# Side-chain requirements of an antibody Fv directed at an SCP domain

The target is an SCP domain-containing protein from Bacillota, possibly represented here by a single domain. Its binding site spans helices, strands and loops, and mixes charged side chains with aromatic and aliphatic surfaces.

Target sequence: MAELVNAERLAAGLQPLRLDPGLSRVARLKSRDFVTGGYFGHESPTYGSPFEMMKQFGFTYRMAGENIALGHRTPEQVHEAWMNSPGHRSNILNPDFDTIGVGYYEYGWTQMFIQSR

Starting Fv: VH: DVQLQESGPSLVKPSQTLSLTCSVTGDSISSDDWSWIRKFPGNRLEYMGYVLPTGFPFYNPSLKSRISITRDTSKNQYYLDLNSVTTEDTATYYCANFDLDYWGQGTLVTVSA VL: DIVLTQSPATLSVTPGNSVSLSCRASQSILAVLHWYQQKSHESPRLLIKAASTLESGIPSRFSGSGSGTDFTLSINSVETEDFGMYFCQQRRNRLSTFGGGTKLEIK

The predicted pose of the binder on its target:
């Protein structure tokens, strides 16, 4: 998933995002939360907003974003869907982000983006 | 490698509180959610609830007034308290991680006068 | 509550033959269904997650299929070590539930 994002960014003349293992663990927890919680949305009954969740897990940032998807079976399918969605594509191609976390849980997909500097 | 082990009494009298400890090794309990499950005589499994790294719990609604799941990160342990037990609470109790790919060995708790 | 109905309750099989175990959900759970094996005096063992994803270390003779409400666990060429209880579990909502189990026994 992160490779697909970075291929897209390089083709657009942007710097690649750094894949952060810690942020990826948070992204996986987000996917698990909405899959096992029977909801689909950025606001978690458990963790709050994506911004609150990232702070709860020790991340600081100037800016942050989140893409989520449910039901896709492969990273390629979800990437195509996000690139065909202007709001989701805007996060993937945001020149101000420098870091990405990617997470999967049982057809739930999450990307978390931060500007750490 | 994650390992879990239940400990506590094997016999509890009706109306008392059943209290169990799960000791976790190979991972910090602050890094995930941790569950309690029980198996009744007759092989019926019941998901009792879990506790978040923050200490916030989720409880099975059928148990909500009687159950407490807590943790102690300094001991790397989490706990089950089940109040006002009856003979219907006789079961094998398991601790497990949220994903249920790591389970303790289970402990039989009998509720009997 | 999401009710999971497993059938049959008991399945007798000669080692070497193949079997299929059924789990039916009372409402759609997408594909958020797990399968567990439990042998006598052991803890449950996760076999299959997400209806069809084989857990690491589980023999390839096990497979899972289905989505929505109808799910199947298949064991190709049953071995003597496979006898025991099999449970399905849904994780689509916070109140996770288990099926009543299928006992796989030697014929």

Every structure and binding outcome described here comes from computation rather than experiment. Numbering is sequential along each chain; H: and L: mark the binder's heavy and light chains, and target residues have no prefix.

In the starting model, H:Asp32, H:Asp33 and H:Asp99 form salt bridges with Arg32. CDR-L3 hydrogen-bonds to the target backbone between Phe34 and Gly38, while CDR-L1 and CDR-L2 meet Glu106 and Tyr107. Each candidate derives from the running best, and its edits are carried forward only if it ranks higher.

## 1. H:F98N

Scoring places H:F98N below the starting design in predicted binding. In CDR-H3, H:Phe98 rests against Arg32 and Thr36. Asparagine keeps contact with Arg32 and hydrogen-bonds to it, but loses Thr36. The polar bond, even with gains elsewhere, apparently cannot replace the ring's broad surface.

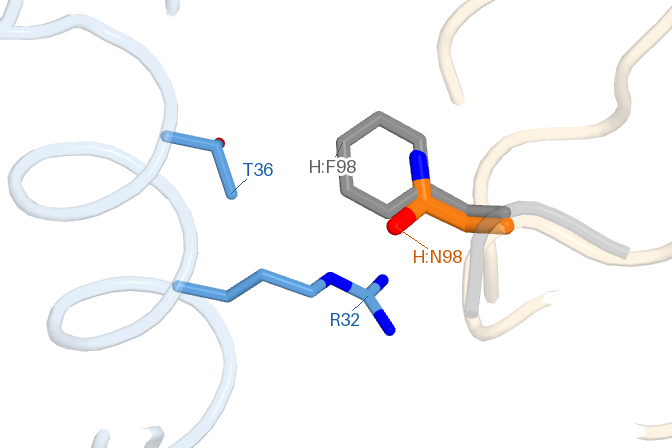
H:F98N beside Arg32 and Thr36, with the old side chain gray, the new one orange and target residues blue. Dashes in these pictures mark polar contacts in a single prediction; only those that persist from model to model count as bonds in the text.

## 2. H:F98L/L:L30I

The pair H:F98L/L:L30I is predicted to be unfavorable. H:Leu98 reaches Arg32 but not Thr36, whereas L:Ile30 preserves the CDR-L1 contact with Leu70. This suggests that hydrophobicity alone cannot stand in for the ring, although neither edit is tested separately.

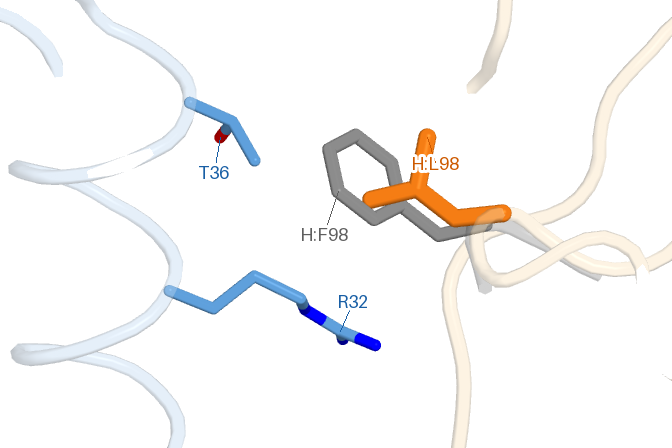
H:F98L with target Arg32 and Thr36.

## 3. L:L33P

With L:L33P, the binder's predicted hold loosens greatly. L:Leu33 only grazes Glu106, yet the variant cannot be placed reliably on the target. Proline restricts the backbone and removes an amide hydrogen, so it may distort CDR-L1 between the contacting residues L:Val32 and L:His34.

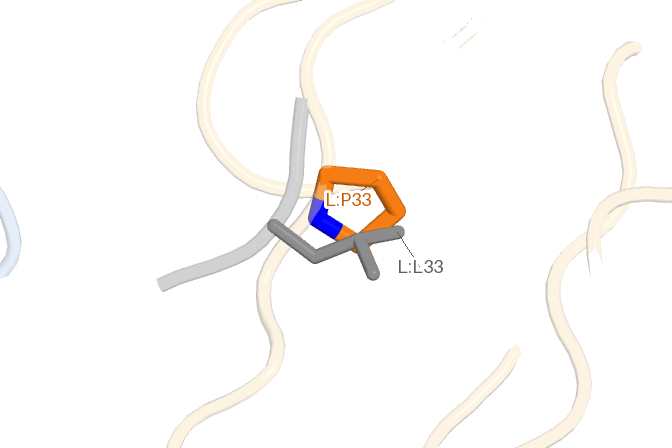
L:L33P, with no target residue near enough to draw.

## 4. H:P53I

Carrying H:P53I, the Fv is predicted to bind more strongly, and it becomes the running best. H:Pro53 in CDR-H2 has no consistent partner, whereas isoleucine lies against Tyr47 and Phe57. H:Thr54 also takes over the Tyr47 contact from H:Leu52. Covering this aromatic patch with a branched nonpolar side chain plausibly accounts for the gain.

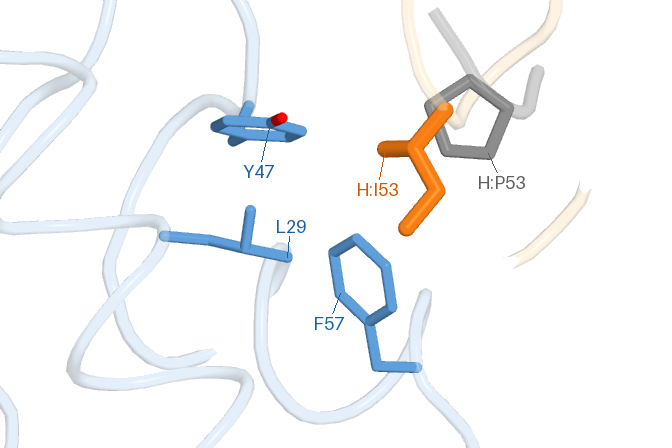
H:P53I with target Leu29, Tyr47 and Phe57.

## 5. L:V32Q

When L:V32Q is modelled, the complex is destabilized. L:Val32 in CDR-L1 touches Val35 and Glu106. Glutamine retains Val35 and hydrogen-bonds to the Glu106 backbone, but neither it nor L:His34 now packs against Glu106. A compact nonpolar residue seems to fit this space better.

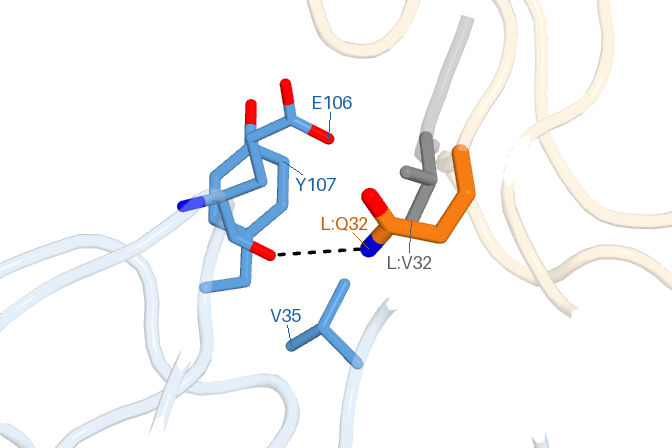
L:V32Q with target Val35, Glu106 and Tyr107.

## 6. L:R94L

Scoring puts L:R94L far below the running best in predicted binding. L:Arg94 in CDR-L3 shares a backbone hydrogen bond with Thr36, and the variant yields no dependable pose. Leucine could make that same bond, so the side chain probably matters: in the starting model, it pairs with Asp33 and hydrogen-bonds to Thr46.

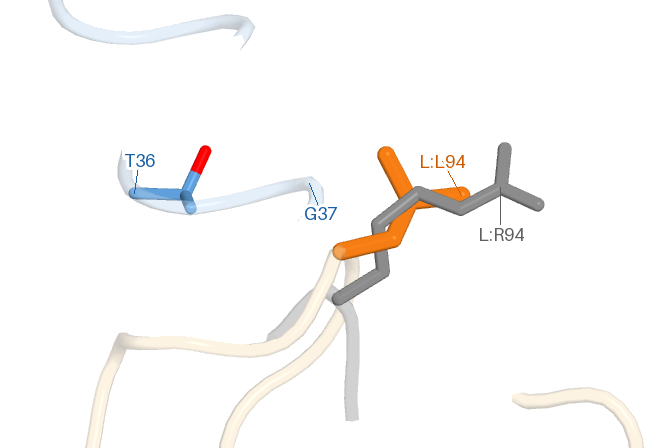
L:R94L with target Thr36 and Gly37.

## 7. H:I53P/H:F98E

The combination H:I53P/H:F98E is computed to be highly unfavorable. It removes the isoleucine covering Tyr47 and Phe57 along with the ring on Arg32 and Thr36, leaving the binding geometry uncertain. Glutamate could in principle pair with Arg32, but may crowd charge into an already acidic part of the binder. The effects of the edits cannot be separated.

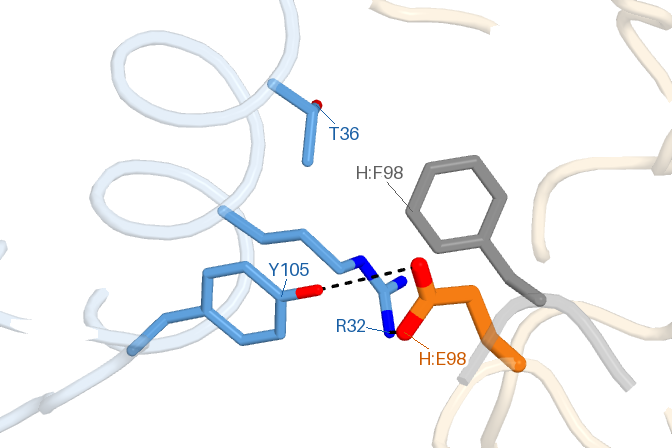
H:F98E with target Arg32, Thr36 and Tyr105.

## 8. H:D99W/L:H34Y

With H:D99W/L:H34Y, the modelled hold weakens sharply. In the running best, H:Asp99 of CDR-H3 bridges Arg28 and Arg32, and L:His34 of CDR-L1 hydrogen-bonds to Glu106. No trustworthy pose emerges for the variant. Lost charge pairing, added bulk at either position, or both could be responsible.

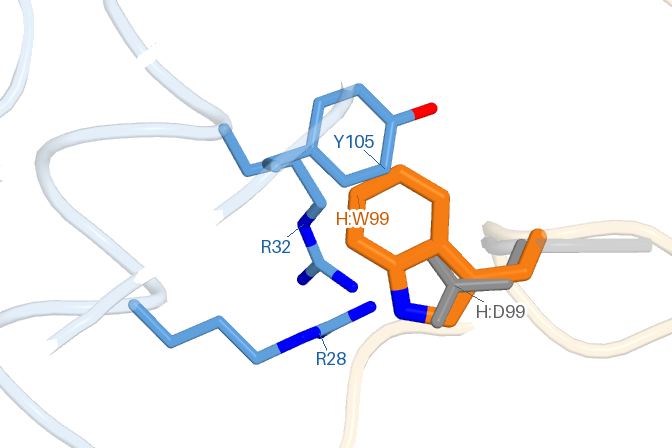
H:D99W laid onto the earlier design's pose, with target Arg28, Arg32 and Tyr105.

## 9. L:S52R

Carrying L:S52R, the Fv is expected to bind about as well as the running best, which stays in place. L:Ser52 in CDR-L2 only brushes Arg73 and Tyr107. Arginine brings a like charge near Arg73, which is perhaps tolerated because a flexible side chain at the interface edge can remain solvated.

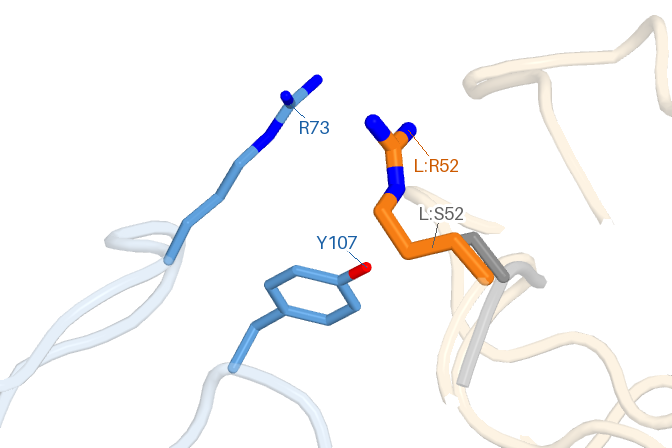
L:S52R with target Arg73 and Tyr107.

## 10. L:A31H/L:T53I

When L:A31H/L:T53I is modelled, the complex is stabilized, and both edits are carried forward. L:His31 in CDR-L1 keeps alanine's contact with Tyr107 and adds a hydrogen bond to the Glu106 backbone. In CDR-L2, L:Ile53 settles against Tyr107, where threonine had no lasting contact. Together these gains appear to outweigh losses that include L:Leu30 packing on Leu70 and the backbone bond from L:Ala50 to Tyr107.

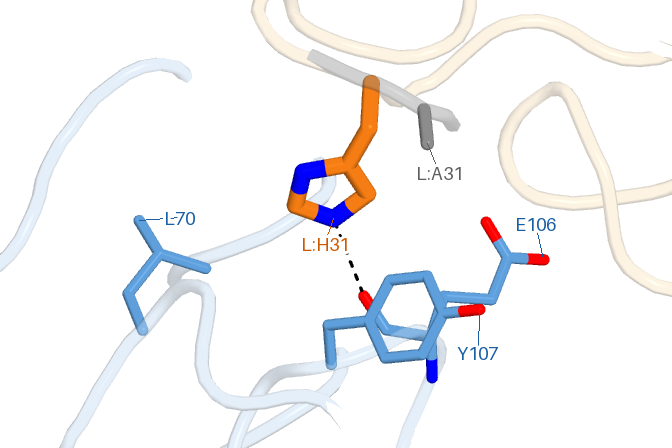
L:A31H with target Leu70, Glu106 and Tyr107.

## 11. H:I53F/H:D99E

Scoring leaves H:I53F/H:D99E far beneath the running best in predicted binding. H:Phe53 keeps Phe57 and adds Leu29. H:Glu99 retains Arg28 and reaches Tyr105, but loses Arg32 and approaches the like charge of Glu106. The salt bridge from H:Asp32 to Arg32 also disappears. A disrupted charge network is a likely cause, though either larger side chain could contribute.

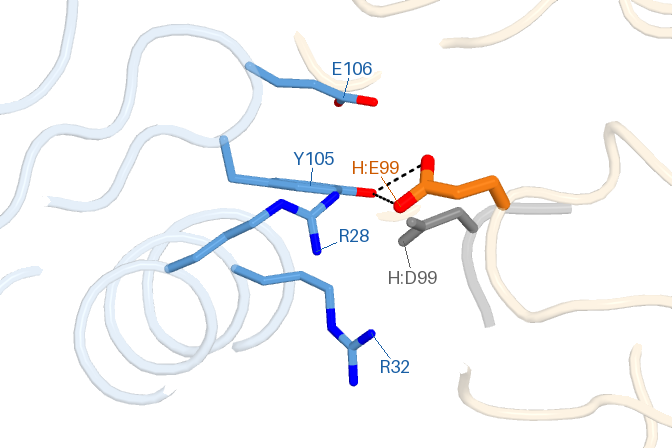
H:D99E with target Arg28, Arg32, Tyr105 and Glu106.

## 12. L:R92Y

The prediction for L:R92Y is unfavorable. L:Arg92 in CDR-L3 hydrogen-bonds to the backbone of Phe34 and Val35 and lies against Gly38. Tyrosine preserves only the main-chain bond to Gly38. Arginine's guanidinium group probably suits the exposed carbonyls near this helix end, and new contacts elsewhere do not compensate.

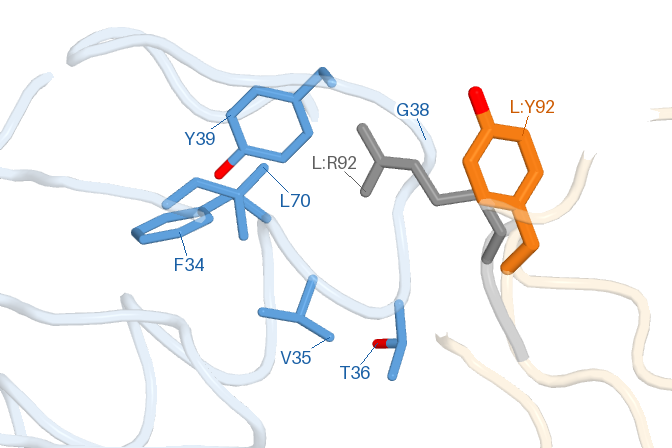
L:R92Y with target residues including Phe34, Val35 and Gly38.

## 13. H:F98R

With H:F98R, the computed hold loosens greatly. Arginine hydrogen-bonds to Thr36 but gives up the ring's packing and sets a positive charge beside Arg32. Repulsion probably compounds the loss of a flat surface against that residue.

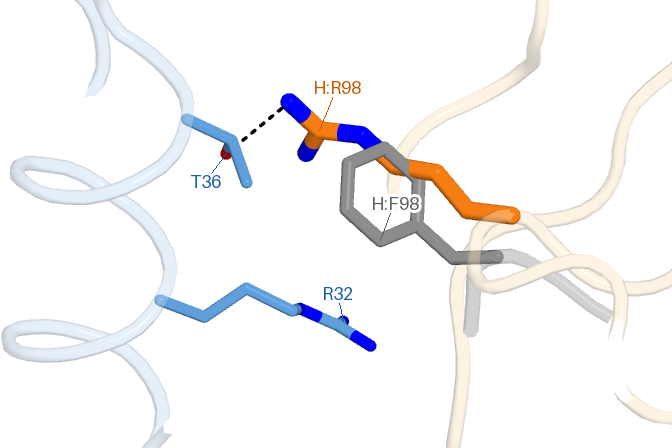
H:F98R with target Arg32 and Thr36.

## 14. H:I53T/H:T54S

Carrying H:I53T/H:T54S, the Fv is predicted to be a far weaker binder. H:Thr53 loses Phe57, and H:Ser54 gives up glancing contacts with Tyr47 and Gln56. The result is consistent with CDR-H2 needing nonpolar bulk here, although the cost cannot be assigned to either edit alone.

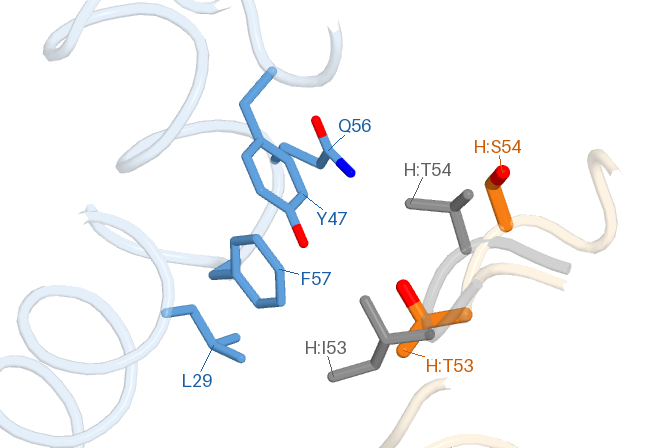
H:I53T/H:T54S with target Leu29, Tyr47, Gln56 and Phe57.

## 15. L:R92V

When L:R92V is modelled, the complex is severely destabilized, and no reliable arrangement is found. Valine has neither the reach nor the side-chain donors that L:Arg92 offers the Phe34 and Val35 backbone. Its branching close to the main chain may also disturb the Gly38 bond that tyrosine retains.

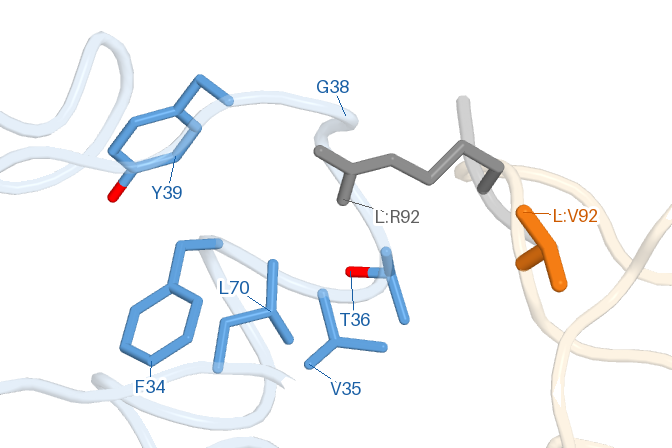
L:R92V with target residues including Phe34, Val35 and Gly38.

## 16. L:R91N

Scoring ranks L:R91N below the running best in predicted binding. L:Arg91 in CDR-L3 only skims Val35, Thr36 and Tyr105. Asparagine packs against Thr36, and H:Asp99 gains a hydrogen bond to Tyr105. These contacts do not explain the decline.

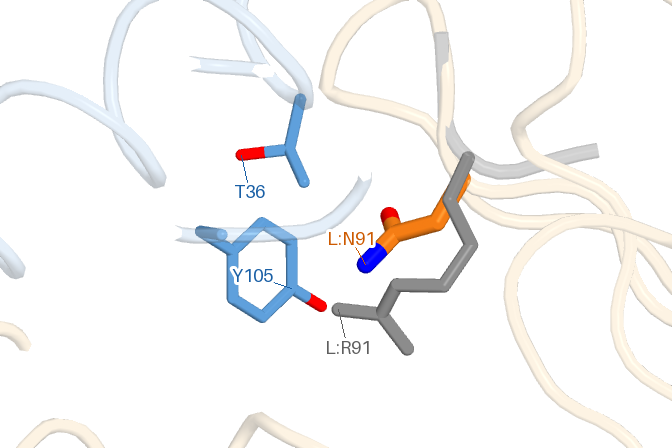
L:R91N with target Thr36 and Tyr105.

## 17. L:I53L

L:I53L has essentially no predicted effect and is not retained. Leucine and isoleucine both rest on Tyr107, suggesting that this CDR-L2 position tolerates either branching pattern in a nonpolar side chain.

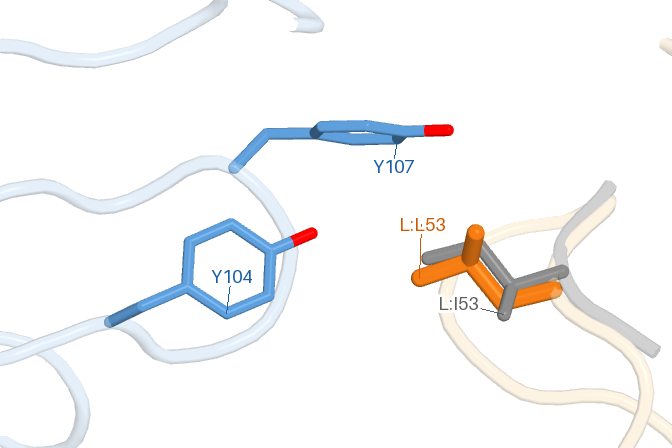
L:I53L with target Tyr104 and Tyr107.

## 18. L:S52D

With L:S52D, the predicted hold tightens, and the edit is kept. Where serine makes only marginal contact, aspartate forms a salt bridge with Arg73 and a hydrogen bond to Tyr107. Since arginine here changes little, the position seems to reward a complementary charge without requiring one.

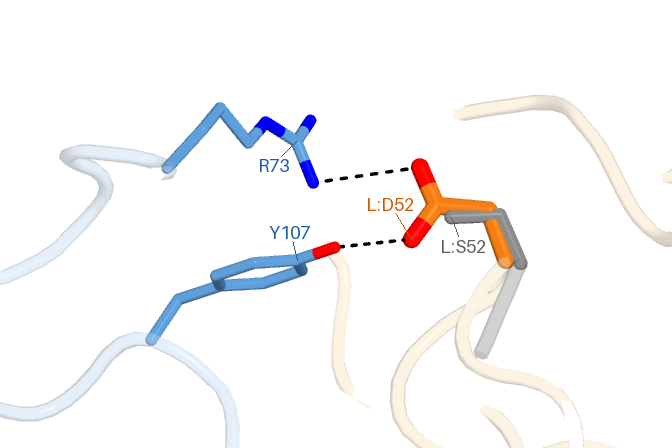
L:S52D with target Arg73 and Tyr107.

## The resulting design

Candidate 18 is the best overall, combining H:P53I with L:A31H/L:S52D/L:T53I. Its predicted binding is far better than that of the starting Fv, and its interface is modelled with confidence.

Final Fv: VH: DVQLQESGPSLVKPSQTLSLTCSVTGDSISSDDWSWIRKFPGNRLEYMGYVLITGFPFYNPSLKSRISITRDTSKNQYYLDLNSVTTEDTATYYCANFDLDYWGQGTLVTVSA VL: DIVLTQSPATLSVTPGNSVSLSCRASQSILHVLHWYQQKSHESPRLLIKAADILESGIPSRFSGSGSGTDFTLSINSVETEDFGMYFCQQRRNRLSTFGGGTKLEIK

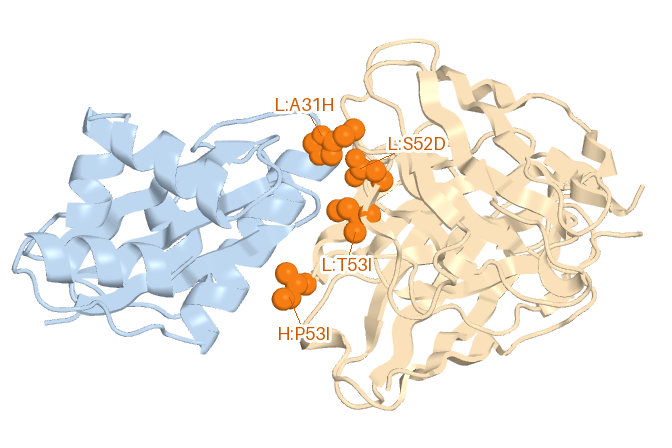
The final complex, with the target pale blue, the binder pale orange and side chains that differ from the start as orange spheres.

## What the target wants from a binder

In the heavy chain, the predictions favor short acidic side chains facing the target's arginines: H:Asp32 and H:Asp33 at Arg32, and H:Asp99 between Arg28 and Arg32. They prefer the aromatic H:Phe98 over Arg32 and Thr36, and the nonpolar H:Ile53 against Phe57.

In the light chain, they favor L:Arg92 for the backbone of Phe34 and Val35, and L:Arg94 for Asp33 and Thr46. Compact L:Val32 suits Val35, while L:His34 and L:Ala50 meet Glu106. Around Tyr107, the preferred arrangement combines hydrogen-bonding L:His31 with L:Ile53 or L:Leu53, and places acidic L:Asp52 opposite Arg73.

The models disfavor proline in place of L:Leu33, small polar residues at the CDR-H2 contact, and every tested replacement of H:Phe98 or the CDR-L3 arginines, including the lightly engaged L:Arg91. Enlarging H:Asp99 or L:His34 also fares poorly, though these are tested only in paired edits. Overall, the predictions favor preserving the charged and aromatic core while adding complementary contacts at underused positions around it.